A surface rich in alanine and glycine gives an antibody little to hold. At this site on a copper chaperone from Acetobacteraceae, a binder has to build its interface from methyl groups, exposed backbone and a scattering of larger side chains on helices and loops.

Target sequence: MMRFTIENMNCGGCAKGVTATVKAADPSAEIEVQLDRKEITVSGGRTDSDALRGALQAAGWKAETAPA

Starting antibody Fv: VH: QVQLVQSGAEVKKPGSSVKVSCKASGYTSTRALVSWVRQAPGQGLEYLGIIFLATLYANYNEKFKGRVTITADKSTSTAYMELSSLRSEDTAVYYCARLEFSSSRSGIEPEVWGQGTMVTVSS VL: DVVMTQSPLSLPVTLGQPASISCRSSQSDDDDYPRPNFYWFQQRPGQSPRRLIYKGSNRDSGVPDRFSGSGSGTDFTLKISRVEAEDVGVYYCMQTILLPQTFGQGTKLEIK

Backbone model:
Amino acid sequence: MMRFTIENMNCGGCAKGVTATVKAADPSAEIEVQLDRKEITVSGGRTDSDALRGALQAAGWKAETAPA
Amino acid sequence: QVQLVQSGAEVKKPGSSVKVSCKASGYTSTRALVSWVRQAPGQGLEYLGIIFLATLYANYNEKFKGRVTITADKSTSTAYMELSSLRSEDTAVYYCARLEFSSSRSGIEPEVWGQGTMVTVSS
Amino acid sequence: DVVMTQSPLSLPVTLGQPASISCRSSQSDDDDYPRPNFYWFQQRPGQSPRRLIYKGSNRDSGVPDRFSGSGSGTDFTLKISRVEAEDVGVYYCMQTILLPQTFGQGTKLEIK
């Protein structure tokens, strides 16, 4: 299970955008969004946390890895 | 040092397809994406799509209505962009660009561009 | 699709003088919408594009410190503190967070 903080995920549309980015990079991933904490958890996917952080950042999300 | 080398110029007839290759030196990582951008003569840059190398999933600009296919072959370190149903408006220089994902929080994420491939569509 | 509007489209500048290029995205200012993330690219005559500024204000490796990016929300600016002859070319802004990624029309910088 991977966990990220996303500094610019501060709105409902942001949560949907982050979800779309994760699914675009890894359609097999399952994502849970905690908007009030600006956090997501990602499981069941085929990527590692550095690759997924990179995909999020390439799309423009200010994502950093967080302890599980 | 990573370099991207694209396939040579192509002259195509309307209605045909073109497949442009983009080979990277020293490809061993799946922590990267490859994007494709084109530039018609005297015009600006236009995004076509990207491929995430970890999953080989591609995302496309809907403007092209399914005419673009982006793939990659990890064993040859080569990405491909295929554009079908060519029209004269598709005459452009086609670029690939590769963005590697750094594992370092403080690192700069490198971005490298290929030299471009001229595709001319004329009857 | 988000339209990125650059201003000016043509920018003649005297050597050694500052230059400024604006970029505005067409997306809504509504607080429930994500804000675009801005990139700046330079394309010198006859060359491939080169990234100058990533994620709003960060200079890419090897980019001179006379280049800076700034802005907030839907409006960003690329500044060159002192234009040099090697700065001739076309400059593009790009946004990423609002899919699909889109570029501005380009600003042609020339020495007058």

All structures and binding outcomes here are computed predictions, not measurements. Numbering runs sequentially along each chain, without an antibody scheme. Binder residues carry VH or VL, and unprefixed residues are the target's.

In the starting design, our first running best, VH F52 and VH F101 cover small helical residues, including A24, A51 and A55. VH R31 forms a salt bridge with D48, and VL P34 rests against C14 and W61.

## Variant 1

The thing to know about VH E109Q/VL L99F is that it greatly weakens the predicted interaction. Beforehand, VH E109 only grazes Q57 and VL L99 has no stable contact. The variant cannot be placed reliably, so contacts do not explain the loss.

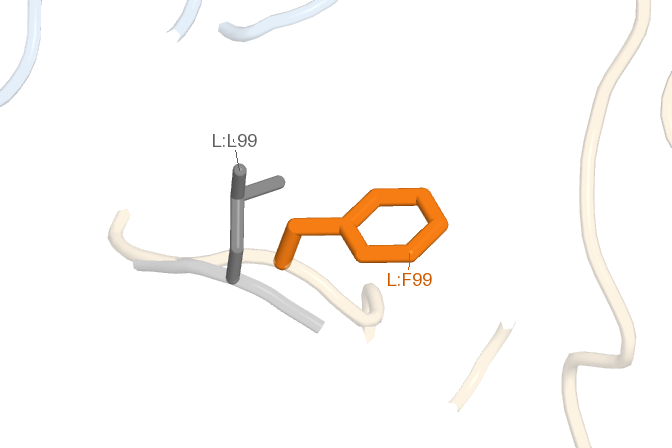
VL L99F is overlaid on the earlier pose, old side chain gray and new orange, with no target residues (blue elsewhere) near enough to draw. The close-ups each come from a single predicted structure, whose polar contacts are dashed; the text goes by what most predictions agree on, which may be fewer bonds.

## Variant 2

The interaction made by the VH Y57N/VH R105S variant gains predicted strength over the running best. VH N57 keeps the tyrosine's contact with P27 and adds a hydrogen bond to the A24 backbone, a natural role for a short amide. VH S105 gives up a salt bridge with E64 and lies against R53. Both changes carry forward.

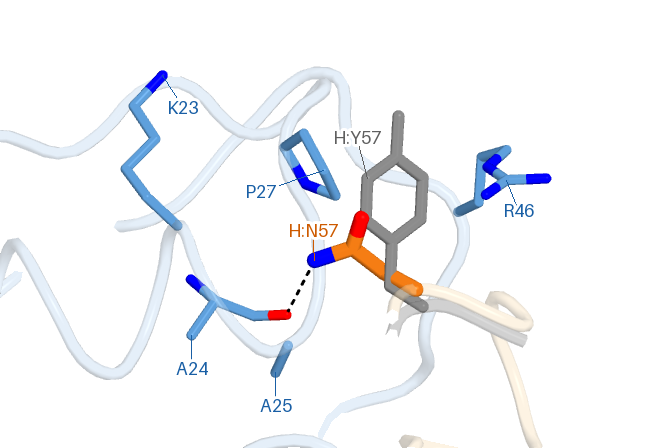
VH Y57N is shown with target K23, A24, A25, P27 and R46.

## Variant 3

Consider VH S105R/VL L99F, which is predicted to worsen binding. The restored arginine loses serine's contact with R53 without regaining E64, and VH R31 leaves A51. VL position 99 has no lasting contact before or after. Neither change is kept.

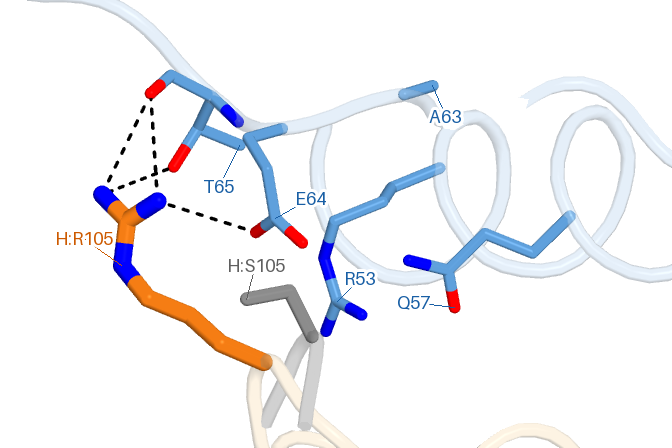
VH S105R is shown with target R53, Q57 and E64.

## Variant 4

The point about VH F101L/VL P34W is that it sharply weakens the modelled interaction. In a different pose, VH L101 meets A59 instead of A51, G54 and A55, while VL W34 loses proline's hold on G13, C14 and W61. Either loss could be responsible.

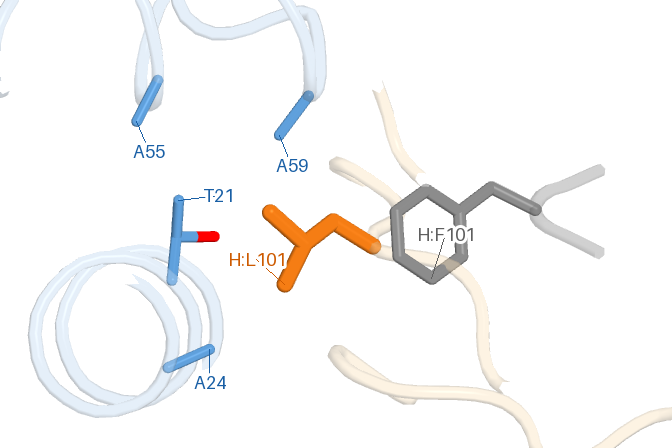
VH F101L appears with target T21, A24, A55 and A59, the old binder overlaid on the new pose.

## Variant 5

The VH T55A/VL P34V variant loses much predicted strength against the running best. VH T55 hydrogen-bonds to the A25 backbone and contacts D26 and R46. Alanine lacks its hydroxyl and, in a changed pose, touches T47 instead. VL V34 keeps none of proline's contacts.

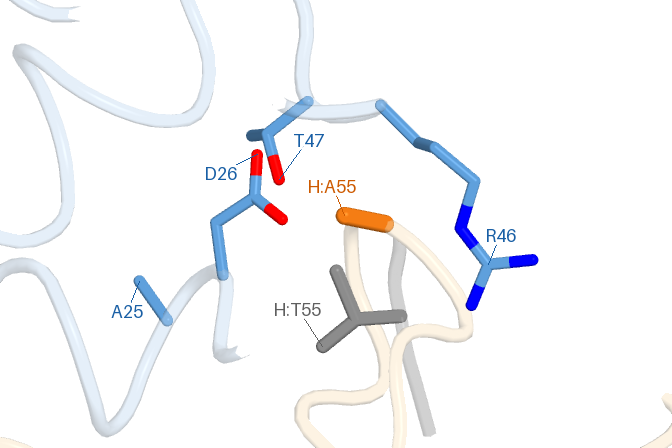
VH T55A is shown with target A25, D26, R46 and T47.

## Variant 6

Consider VH T55V/VL D32S, which is expected to worsen binding. Valine resembles threonine in shape and touches A25 and A55, but its side chain cannot hydrogen-bond. VL S32 merely brushes G13, where the aspartate residue bonded to the G12 and G13 backbone. The pose changes, perhaps because these bonds help to orient the binder.

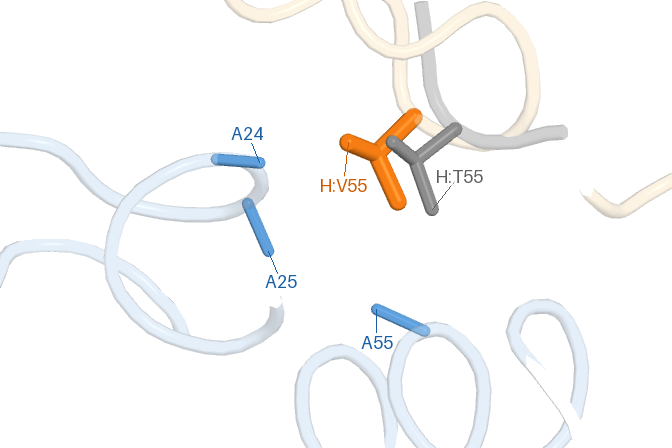
VH T55V appears with target A24, A25 and A55, the old binder overlaid on the new pose.

## Variant 7

The thing to know about VL T96I is that it strengthens the predicted interaction. Threonine only skims A58, A59 and G60, whereas isoleucine settles against A59. A longer, nonpolar side chain plausibly suits that alanine's methyl group. Elsewhere VL P34 gains N8, while VH L99 and VH S105 loosen from A58 and R53, respectively. This becomes the running best.

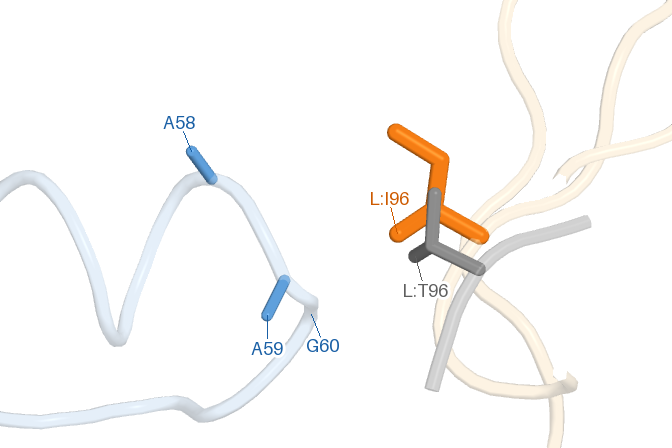
VL T96I is shown with target A58, A59 and G60.

## Variant 8

The interaction made by the VL P34G/VL I96T variant is predicted to be far weaker than the running best. The outgoing proline touches N8, C14 and W61, and the isoleucine A59; without them, no dependable pose emerges. Only the glycine separates this sequence from variant 2, suggesting that proline's ring or stiffness matters.

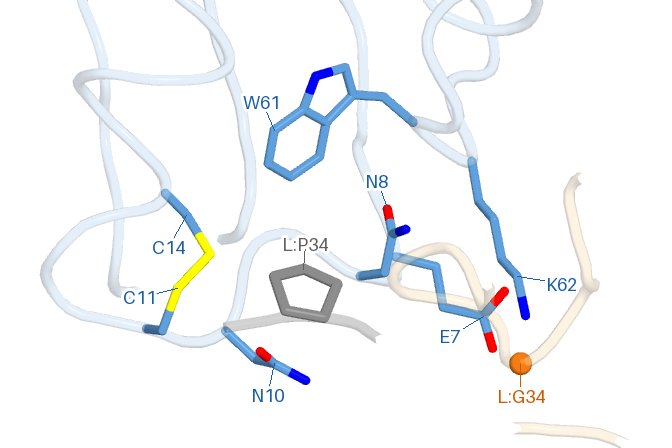
VL P34G is overlaid on the earlier pose, near target N8, C11, C14 and W61.

## Variant 9

Consider VH R31D/VH L99D, which greatly worsens computed binding. The first change swaps the salt-bridge partner of D48 for a like charge, and the second puts a carboxylate where leucine grazes A58. Repulsion and charge burial are plausible costs, but the new pose is too uncertain to tell.

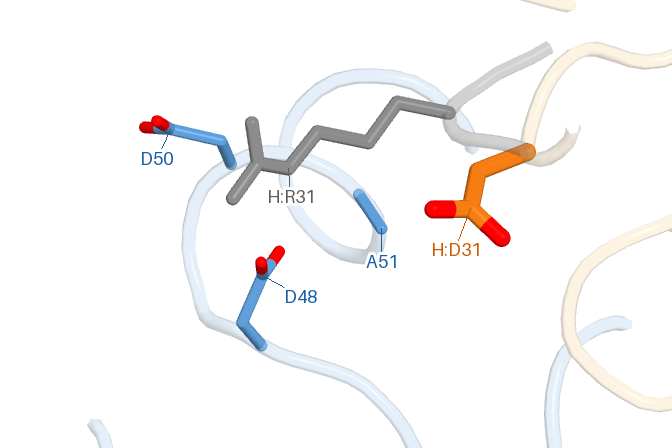
VH R31D is overlaid on the earlier pose, near target D48, D50 and A51.

## Variant 10

The point about VH N57Y is that it severely weakens the predicted interaction. Tyrosine touches D26, P27 and R46 but forfeits asparagine's bond to the A24 backbone. VL Y33 also loses W61, and VL I97 loses G60. This lone change suggests that a well-placed hydrogen bond is worth more here than a large ring.

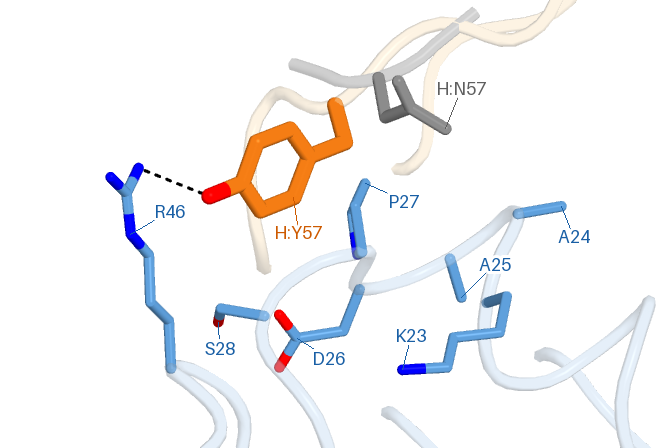
VH N57Y is shown with target A24, D26, P27 and R46.

## Variant 11

The VH L33F/VH S103H variant falls far below the running best in predicted strength. VH F33 hardly reaches A58, just like the leucine, and VH H103 loses serine's backbone hydrogen bond to R53. The pose shifts and sheds contacts with A24, C11 and W61, possibly to accommodate the added bulk.

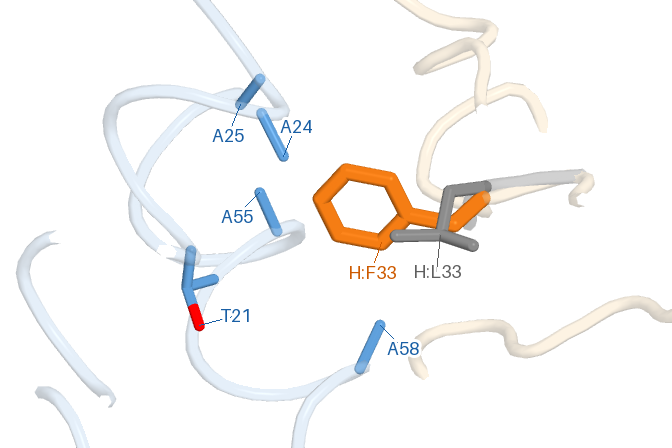
VH L33F appears with target A24, A55 and A58, the old binder overlaid on the new pose.

## Variant 12

Consider VH F101Y/VH S103Q, which is predicted to make binding much worse. The ring still covers A51, G54 and A55, and the VH Q103 backbone still bonds to R53, so local contacts do not explain the drop. Farther off, contacts are both gained and lost, the losses including the bond from VH N59 to A24.

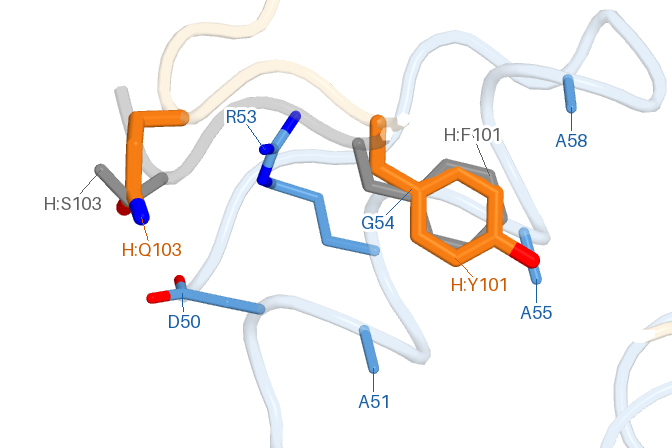
VH F101Y/VH S103Q is shown with target A51, R53, G54 and A55.

## Variant 13

The thing to know about VH S104G/VL P34I is that it greatly weakens the modelled interaction. VH position 104 stays at the fringe of R53, now also brushing Q57. VL I34 loses N8, C14 and W61, and other VL contacts with G60 disappear. Nonpolar character alone seems unable to replace the proline, though the glycine may contribute to the loss.

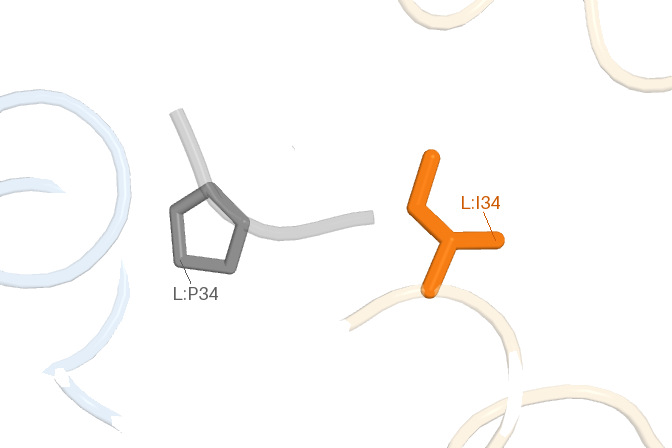
VL P34I appears with the old binder overlaid on the new pose and no target residue near enough to draw.

## Variant 14

The interaction made by the VH N57Y/VH S105R variant loses much of the running best's predicted strength. VH Y57 hydrogen-bonds to R46 instead of the A24 backbone. VH R105 only skims R53, Q57 and E64, whereas serine in the running best bonds to E64. The result agrees with variant 10, where tyrosine alone is costly.

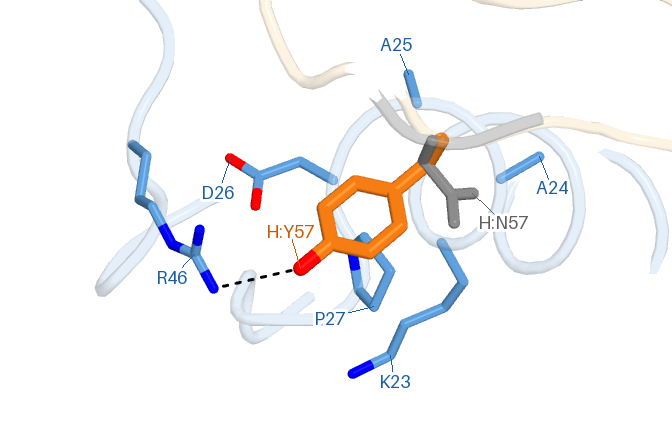
VH N57Y is shown with target A24, A25, P27 and R46.

## Variant 15

Consider VH N59L/VL D32V, which is expected to worsen binding greatly. Leucine still touches A24 but loses the bond to its backbone. VL V32 meets G13 where aspartate met C11, and nearby VL contacts with C14 and W61 vanish. The two effects cannot be separated.

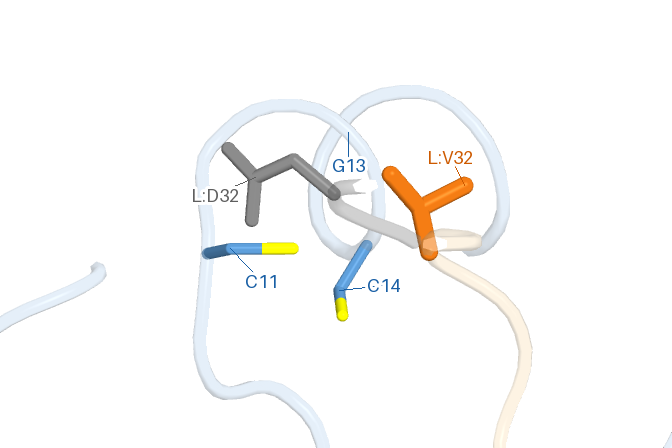
VL D32V appears with target C11, G13 and C14, the old binder overlaid on the new pose.

## Variant 16

The point about VH N59T/VH E109Q is that it strengthens the predicted interaction. VH T59 touches A24 without asparagine's hydrogen bond, so that bond appears dispensable. VH Q109 bonds to the G54 backbone, where glutamate had no stable contact; an amide can donate to a carbonyl, as a carboxylate cannot. Neither change is isolated, and VH E109Q also occurs in the much weaker variant 1, so context probably matters. Both carry forward.

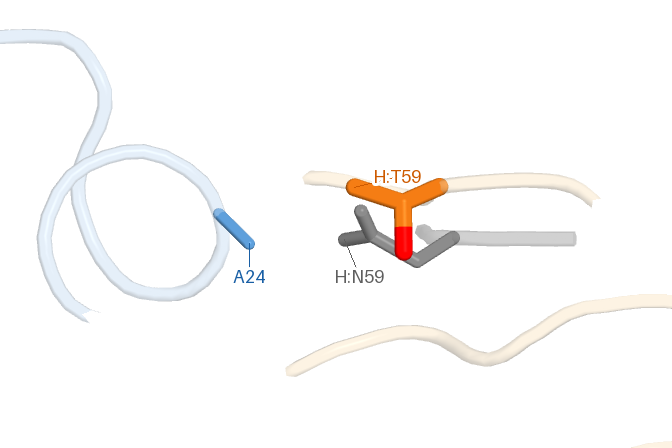
VH N59T is shown with target A24.

## Variant 17

The VH F52I/VH F101Q variant loses a great deal of predicted strength against the running best. It removes one ring from A24, A25 and A55 and another from A51, G54 and A55, and no trustworthy pose remains. Broad aromatic faces probably suit this flat patch.

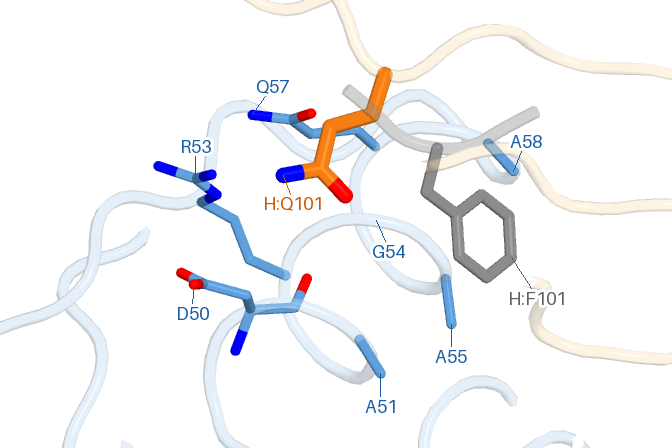
VH F101Q is shown with target A51, G54, A55 and A58.

## What the predictions favor

Variant 16 is the overall best, with far better predicted binding than the start. It carries VH Y57N/VH N59T/VH R105S/VH E109Q/VL T96I.

Final sequence: VH: QVQLVQSGAEVKKPGSSVKVSCKASGYTSTRALVSWVRQAPGQGLEYLGIIFLATLNATYNEKFKGRVTITADKSTSTAYMELSSLRSEDTAVYYCARLEFSSSSSGIQPEVWGQGTMVTVSS VL: DVVMTQSPLSLPVTLGQPASISCRSSQSDDDDYPRPNFYWFQQRPGQSPRRLIYKGSNRDSGVPDRFSGSGSGTDFTLKISRVEAEDVGVYYCMQIILLPQTFGQGTKLEIK

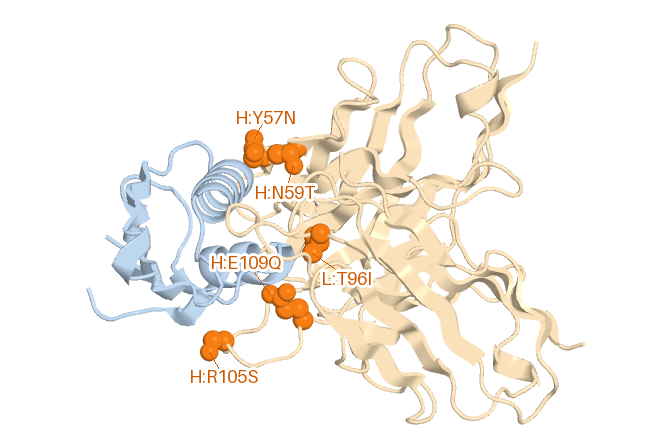
The final complex shows the target in pale blue and the binder in pale orange, with side chains that differ from the start as orange spheres.

The predictions favor nonpolar cover for the small helical residues: phenylalanines at VH 52 and VH 101, and isoleucine at VL 96. Around these, they favor neutral polar side chains that reach target backbone, with VH T55 bonding to A25, VH N57 to A24 and VH Q109 to G54. Serines at VH 102 to 105 use their own backbone to engage R53 and Q57, VH R31 pairs with D48, and VL P34 fits against G13, C14 and W61.

The cleanest evidence is for VH N57 and VL I96, since the rest comes from paired changes and modelled contacts. With that caution, the predictions argue against replacing VL P34 or the two phenylalanines, placing an acid opposite D48, removing the hydroxyl at VH 55, or putting bulky side chains at VH 57, VH 103 or VH 105.